# Fitting a minibinder to a GntR-family regulator

The binder covers a surface of a GntR-family regulatory protein from *Geodermatophilus ruber* that is built from helices, adjoining loops and short stretches of strand. Nonpolar side chains lie there among acidic and basic ones. The 63-residue minibinder meets this surface with two helices joined by a loop.

Target sequence: MSPPGEGFPGGVPRGTWRSRVKVSGLPGPVVVVAAQLSCFAADDDATDVAMPPVRLLAEAAQIPARVVRRALSALVAAGWVALDTGPGYPVARFCIPRHAGPSPARRRPTPGARR

Starting binder: VSFFKFSKKFKKEVDKIFQKFKSKLLKFLKRLIKRGMPKKRAKKMYRSFKKNFREVYEEEYLQ

Here is the predicted structure of the unmutated complex.
């Protein structure tokens, strides 16, 4: 069994995911959109969310919808979000890309080693 | 403006954003229930959203 946060393909708990995105080196607007997306999870143990409409996420984040779309595309392209068709609604899964460990941001303090 | 007054104004502004947003969030959750999400999960999602929404603003916007 993998460590928590890596228990199955593309799915990590919301709490771990949010923390990792904050130190990922992604642009500020992308980090904010990710944080707001994580608010839609049922709890800190949830590994995915029902994907909100872009307009709803934009209102939550107070960011223009076109910027939210670009941020979501960036999260998907960088491997932080995997989009899937759930059994009734779209789902966004929380992922940590393999190359996204606590660094390349060695220039900034990070929590201790990952496990 | 003192730190106390700034903090109070910030929290009031975040609450305003949430109140404008709240009805649309509830509509979204009702739609999810109609599409098969258990009601208990949708209620849990709403409670978690309320809690985390303010935290995100405090952490990401206030700095």
């Amino acid at each position: 069994m993998s460590p928590p946060g890596e228990g199955f393909p593309g799915g990590v708990p919301r709490g771990t995911w949010r923390s990792r995105v904050k130190v990922s080196g992604l642009p500020g607007p992308v980090v904010v959109v990710a944080a707001q997306l994580s608010c839609f999870a049922a709890d800190d143990d949830a590994t995915d969310v029902a994907m909100p409409p872009v307009r709803l996420l934009a209102e939550a984040a107070q960011i223009p919808a076109r910027v939210v779309r670009r941020a979501l595309s960036a999260l998907v392209a960088a491997g932080w979000v995997a989009l899937d068709t759930g059994p009734g609604y779209p789902v966004a899964r929380f992922c940590i890309p393999r190359h996204a460990g606590p660094s390349p941001a060695r220039r900034r303090p990070t929590p201790g080693a990952r496990r | 403006v003192s730190f106390f007054k700034f903090s109070k104004k910030f929290k009031k502004e975040v609450d305003k954003i949430f109140q404008k947003f709240k009805s649309k969030l509830l509509k979204f959750l009702k739609r999810l229930i109609k599409r098969g999400m258990p009601k208990k999960r949708a209620k849990k999602m709403y409670r978690s959203f309320k809690k985390n929404f303010r935290e995100v603003y405090e952490e990401e916007y206030l700095q």

All structures and binding changes here come from computer prediction rather than laboratory measurement. Each mutant is made from, and compared with, the baseline, meaning the best design so far. Mutations always refer to the binder.

## I17N and N52Q

Problem: What happens when Ile17 in helix 1 becomes asparagine and Asn52 in helix 2 becomes glutamine?

Solution: Predicted affinity falls, so the baseline stays. Ile17 rests against target Gln62, whereas the polar Asn17 finds no stable partner. Gln52 keeps the contact with target Cys39, reaches Arg14 and hydrogen-bonds to Arg18, but binder Glu59 loses its salt bridge to that same Arg18. The loss cannot be assigned to either mutation alone.

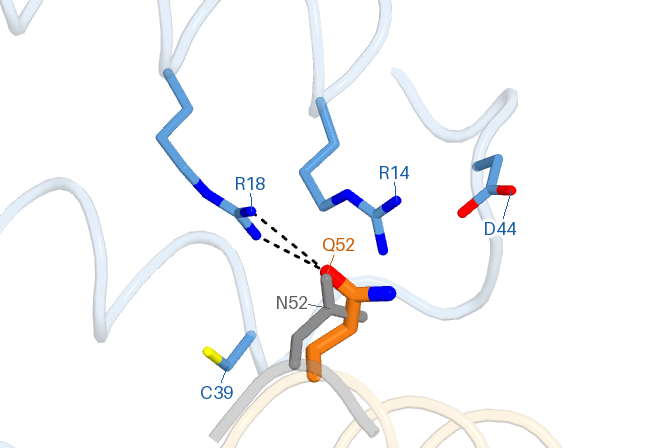
N52Q, with the old side chain in gray, the new one in orange, and target Arg14, Arg18, Cys39 and Asp44 in blue. Here and below, any dashes link polar atoms that lie close in one sampled model; some don't hold up in repeat predictions, and the text doesn't count them.

## K27R

Problem: How does arginine compare with lysine at position 27 of helix 1?

Solution: The calculation rates them about equally, and Lys27 stays. Neither side chain engages the target consistently and the charge is conserved, which probably explains the indifference.

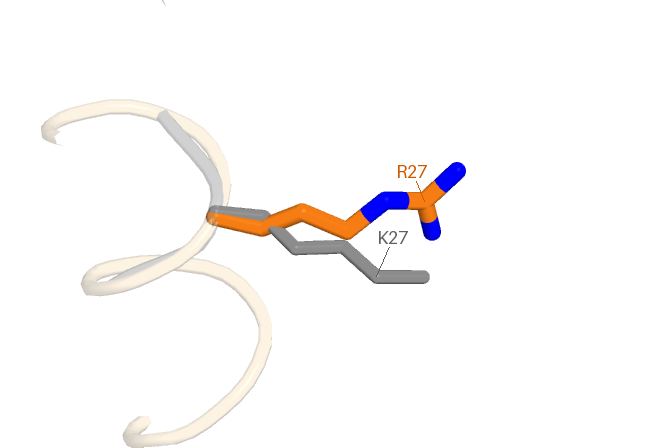
K27R, with no target residue near enough to be drawn.

## F49E

Problem: What follows from replacing Phe49 in helix 2 with glutamate?

Solution: The modelled interface deteriorates sharply, and Phe49 is retained. Its ring lies against target Cys39 and Phe40, while glutamate holds only Cys39. Binder Met45 also loses target Phe40, and binder Val56 loses target Ala35. The likely cause is that a charged group, costly to strip of water, replaces a ring suited to this nonpolar patch.

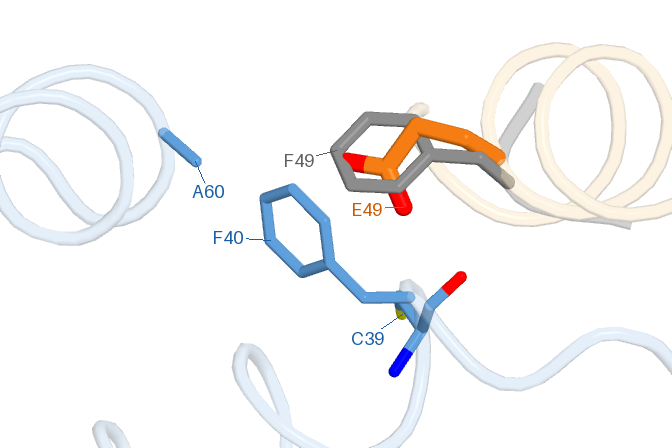
F49E beside target Cys39, Phe40 and Ala60.

## K44M and M45Y

Problem: How does helix 2 fare with methionine at 44 and tyrosine at 45?

Solution: This mutant is inferior by the score and is dropped. Met44 cannot form the salt bridge that Lys44 makes with target Asp43. Tyr45 keeps target Phe40, spreads across Ala41, Ala42, Asp48 and Ala50, and hydrogen-bonds to the last two. Meanwhile, binder Leu25 loses target Phe40 and binder Leu32 loses target Ala50. The bulky ring may crowd out helix 1, although the mutations are not tested apart.

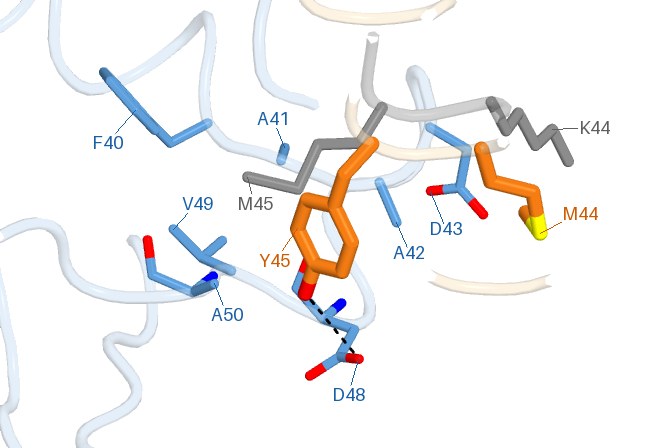
K44M and M45Y with target Phe40, Ala42, Asp43, Asp48 and Ala50.

## E55P

Problem: What does a proline in place of Glu55 do in helix 2?

Solution: Predicted affinity holds about level, and the baseline is unchanged. Glu55 only grazes target Arg18, and Pro55 has no lasting contact, so there seems little to lose. Proline often disrupts helices, but no clear penalty appears here.

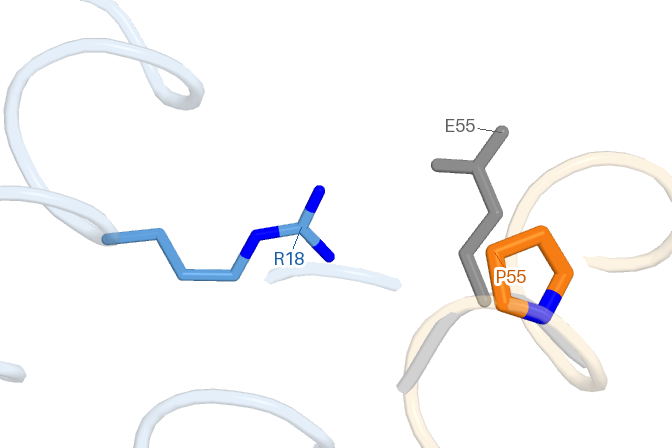
E55P near target Arg18.

## Y61K

Problem: How does lysine serve in place of Tyr61, near the end of helix 2?

Solution: The calculation disfavors it, so Tyr61 remains. Tyrosine leans on target Val32 and hydrogen-bonds to the backbone of target Ala61; lysine does neither. Binder Glu60 also loses its salt bridge to target Lys22. Plausibly, this end of the helix is left less well anchored.

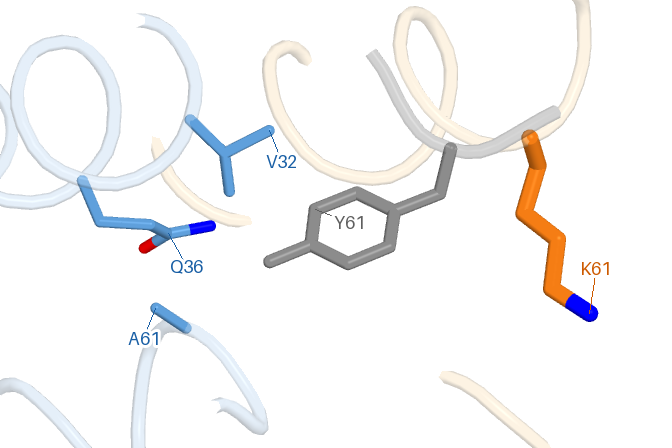
Y61K with target Val32, Gln36 and Ala61.

## F49W and N52V

Problem: What is the effect of tryptophan at 49 together with valine at 52, both in helix 2?

Solution: The modelled interface deteriorates, and the pair is set aside. Both new residues still touch target Cys39, but Trp49 misses target Phe40, and binder Val56 loses target Gln36. As with glutamate, replacing Phe49 costs the Phe40 contact. Shape may therefore matter as well as hydrophobicity, though N52V could also contribute.

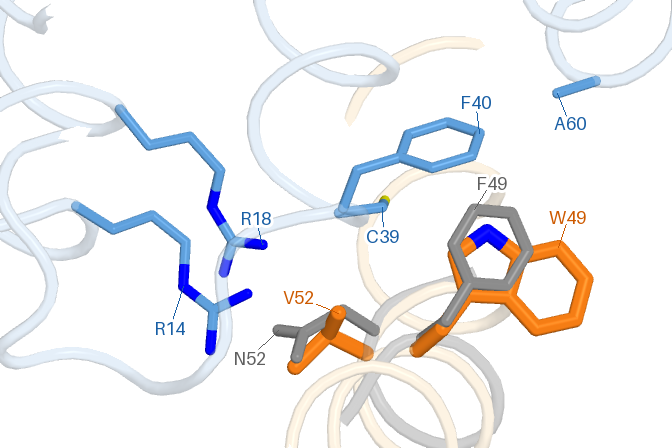
F49W and N52V with target Arg14, Arg18, Cys39 and Phe40.

## F21Y and F28V

Problem: How does helix 1 respond when Phe21 becomes tyrosine and Phe28 becomes valine?

Solution: Predicted affinity falls steeply, and the baseline stands. The model can no longer place the binder reliably, so the new contacts are unknown. In the baseline, Phe21 covers target Leu56, Glu59 and Ala60, while Phe28 nestles among target Phe40, Ala50, Pro52, Pro53 and Leu56. Valine could leave that hollow underfilled, and tyrosine could bury an unpaired hydroxyl. Either or both may be responsible.

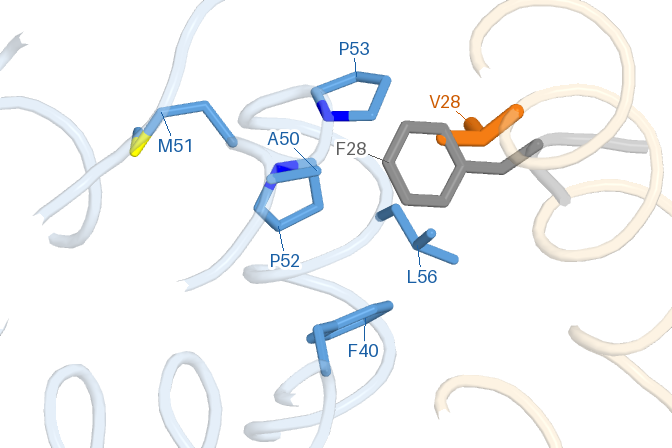
F28V among target Phe40, Ala50, Met51, Pro52, Pro53 and Leu56.

## K44R

Problem: What changes when Lys44 in helix 2 becomes arginine?

Solution: The score hardly moves, and Lys44 is kept. Arg44 merely brushes target Ala42 and Asp43, without the lysine's salt bridge to Asp43. That bridge therefore seems to contribute little, as is common for ion pairs exposed to water.

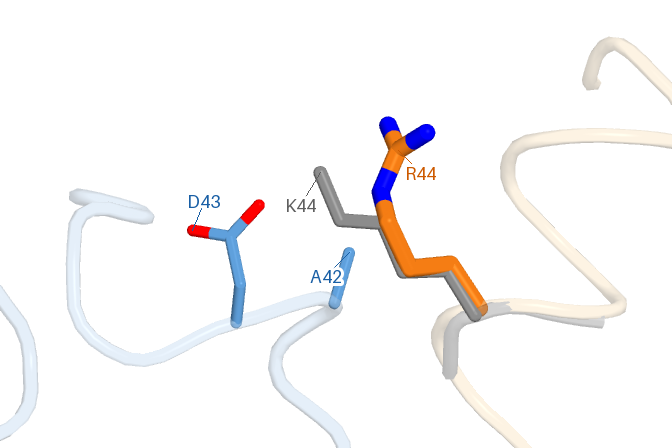
K44R next to target Ala42 and Asp43.

## Y57E and E60V

Problem: How do glutamate at 57 and valine at 60 perform late in helix 2?

Solution: The pair is disfavored by the calculation and is not adopted. Tyr57's hydrogen bond to the backbone of target Ala60 gives way to one from Glu57 to target Gln36. Position 60 trades its salt bridge with target Lys22 for contact with Val32, and binder Glu59 loses its bridge to target Arg18. The new contacts apparently fail to compensate, but neither mutation is isolated.

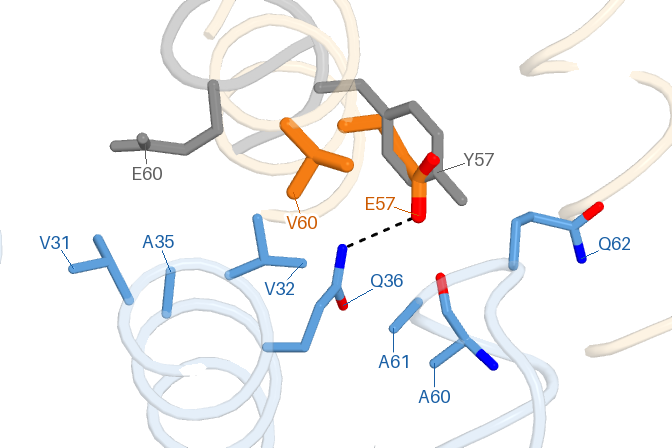
Y57E and E60V with target Val32, Gln36, Ala60 and Ala61.

## E60R

Problem: What results from reversing the charge at position 60 of helix 2?

Solution: Predicted affinity rises, and this mutant becomes the baseline. The salt bridge to target Lys22 disappears, but Arg60 lies along target Val32 and Ala61 and hydrogen-bonds to Gln36 and the Ala61 backbone. It takes over the Val32 and Ala61 contacts from binder Tyr61. Binder Tyr57 gains a hydrogen bond to that backbone too, and binder Asn52 exchanges its contact with target Cys39 for a hydrogen bond to Arg18.

Arginine probably suits the site because it combines a long stem for packing with a tip that donates hydrogen bonds. Valine offers only packing.

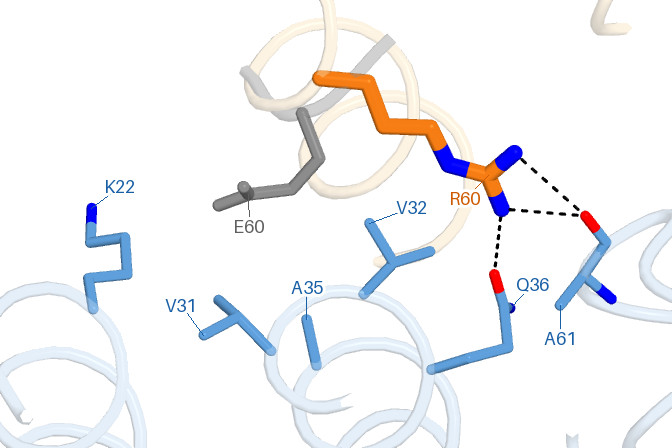
E60R with target Lys22, Val32, Gln36 and Ala61.

## F21V and Y57W

Problem: What happens with valine at 21 in helix 1 and tryptophan at 57 in helix 2?

Solution: The modelled interface improves, and both mutations join Arg60 in the baseline. Val21 keeps target Glu59 and Ala60 but gives up Leu56. Trp57 preserves the hydrogen bond to the backbone of target Ala60, loses the one to Ala61, and lays its broad ring against Ala61 and Gln62. Binder Phe28 adds target Met51, binder Val56 adds target Arg18, and binder Asn52 regains target Cys39. A smaller side chain and a larger one may let the helices settle more snugly, so the credit belongs to the pair.

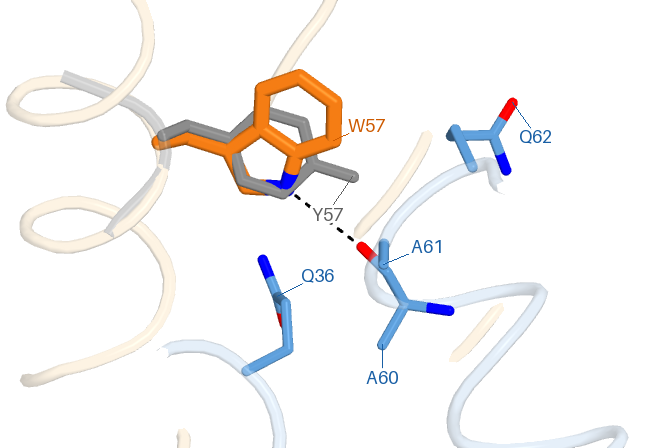
Y57W with target Gln36, Ala60, Ala61 and Gln62.

## K20R

Problem: How does arginine fare in place of Lys20 in helix 1?

Solution: The calculation has no clear preference, so Lys20 stays. Lysine skims target Glu59, and arginine skims Glu59 and Gln62. Such glancing contacts probably count for little.

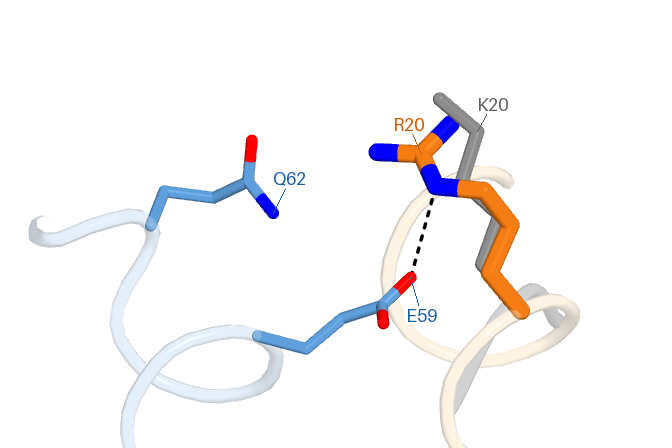
K20R near target Glu59 and Gln62.

## K24R and N52Q

Problem: What comes of arginine at 24 in helix 1 with glutamine at 52 in helix 2?

Solution: Predicted affinity is essentially unchanged, and neither is kept. Arg24 maintains the salt bridge to target Glu59 but approaches the like-charged target Arg55. Gln52 keeps Asn52's contacts with target Arg18 and Cys39 and adds Arg14, while binder Glu55 loses a salt bridge to Arg18 that it makes in the current baseline. Gains and losses may cancel.

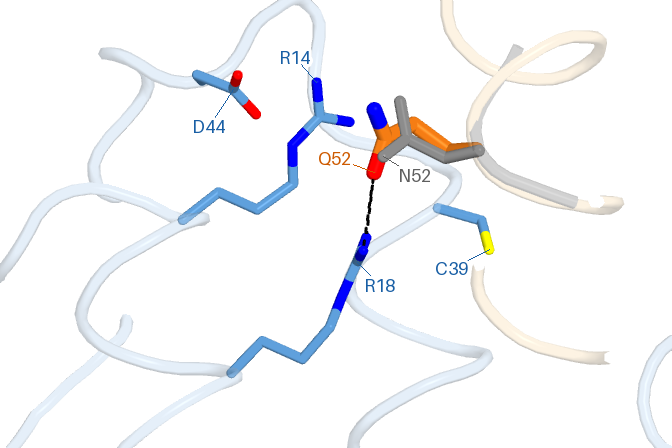
N52Q with target Arg14, Arg18, Cys39 and Asp44.

## K24R and K44R

Problem: What if Lys24 in helix 1 and Lys44 in helix 2 both become arginine?

Solution: The mutant roughly ties with the baseline, which stays. Arg24 pairs with target Glu59 and touches Leu56, again close to Arg55. Arg44 this time bridges to target Asp43. Both ion pairs survive, consistent with either basic residue serving at these positions.

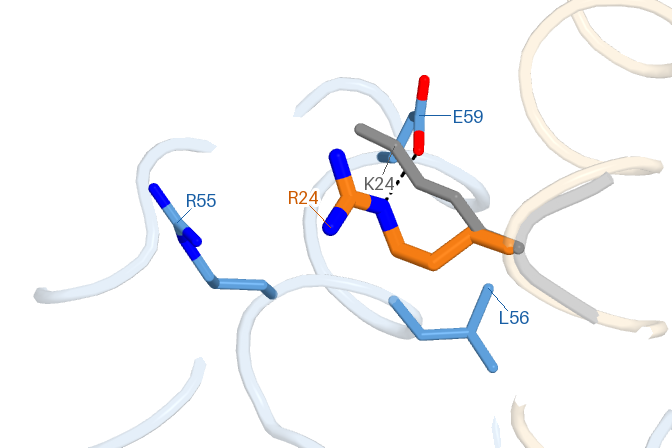
K24R with target Arg55, Leu56 and Glu59.

## K20R and M45L

Problem: How does arginine at 20 in helix 1 combine with leucine at 45 in helix 2?

Solution: The modelled interface is about as good as before, and the baseline holds. Arg20 now forms a salt bridge with target Glu59. Leu45 touches target Phe40 as well as Ala42, the partner of Met45 in this baseline. The added contacts bring no clear benefit, for reasons the contacts alone do not reveal.

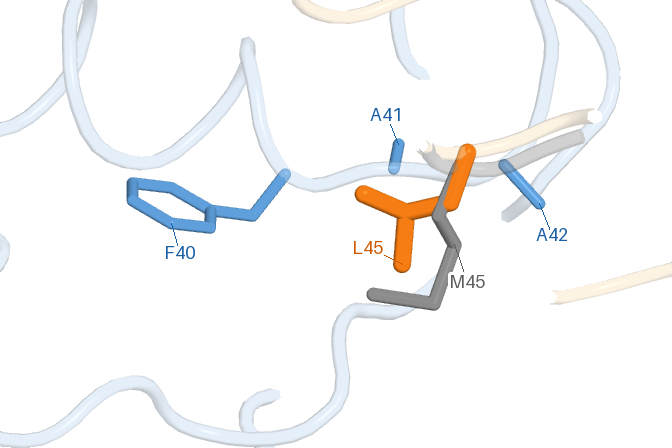
M45L with target Phe40, Ala41 and Ala42.

## R41T and K44R

Problem: What is the effect of threonine at 41 and arginine at 44, early in helix 2?

Solution: The score stays about level, and the pair is not carried forward. Thr41 forfeits Arg41's salt bridge to target Asp48 and only just reaches Ala42. Arg44 keeps the bridge to target Asp43 and rests on Ala42. The Asp48 pairing appears dispensable, at least alongside Arg44.

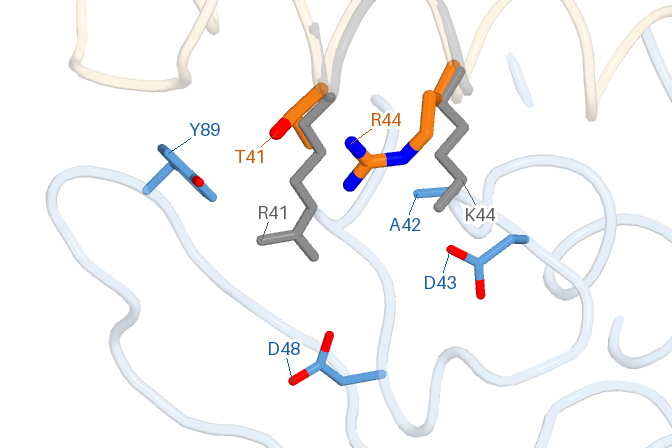
R41T and K44R with target Ala42, Asp43, Asp48 and Tyr89.

## K44R and N52Q

Problem: How does helix 2 fare with arginine at 44 and glutamine at 52?

Solution: Predicted affinity barely shifts, leaving the baseline in place. Arg44 preserves the bridge to target Asp43. Gln52 again adds target Arg14 to its Arg18 and Cys39 contacts, while binder Glu55 loses its bridge to Arg18. The longer amide seems to redistribute polar contacts with no net gain.

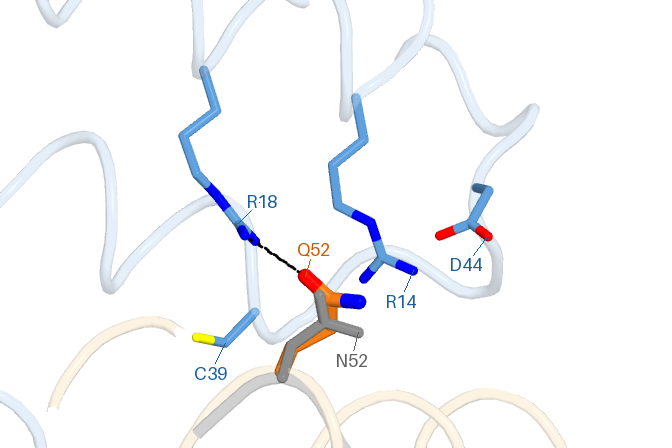
N52Q beside target Arg14, Arg18, Cys39 and Asp44.

## The resulting design

The best design overall carries F21V, Y57W and E60R. It is far superior to the start by the score, and its interface is predicted with confidence.

Final binder: VSFFKFSKKFKKEVDKIFQKVKSKLLKFLKRLIKRGMPKKRAKKMYRSFKKNFREVWEERYLQ

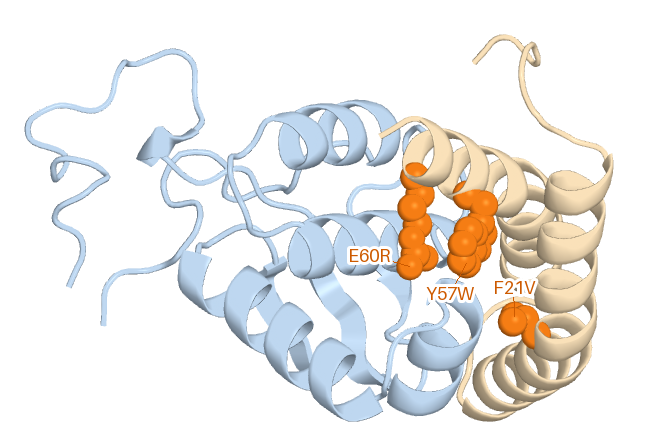
The whole final complex, with the target in pale blue, the binder in pale orange, and side chains that differ from the start as orange spheres.

## What this target wants

The predictions favor a nonpolar center around target Cys39, Phe40 and Leu56. Binder Phe49 has the clearest support there. Phe28 fills the neighboring hollow, flanked by Leu25 and Leu32, although none of these three is tested alone.

Near target Val32 and the stretch from Ala60 to Gln62, the predictions favor large side chains that both pack and donate hydrogen bonds: arginine at binder position 60, and tryptophan at 57 when paired with valine at 21. Binder Ile17 and Val56 supply further nonpolar contact.

The polar rim is more forgiving. Lysine and arginine score alike at binder positions 20, 24, 27 and 44, and extra salt bridges do not reliably raise predicted affinity.

The calculations argue against glutamate at 49 and, in the starting design, lysine at 61. They also disfavor the pairs F21Y/F28V, F49W/N52V, K44M/M45Y, I17N/N52Q and Y57E/E60V. Across these mutants, the predictions favor preserving the fit of the nonpolar center over simply adding contacts.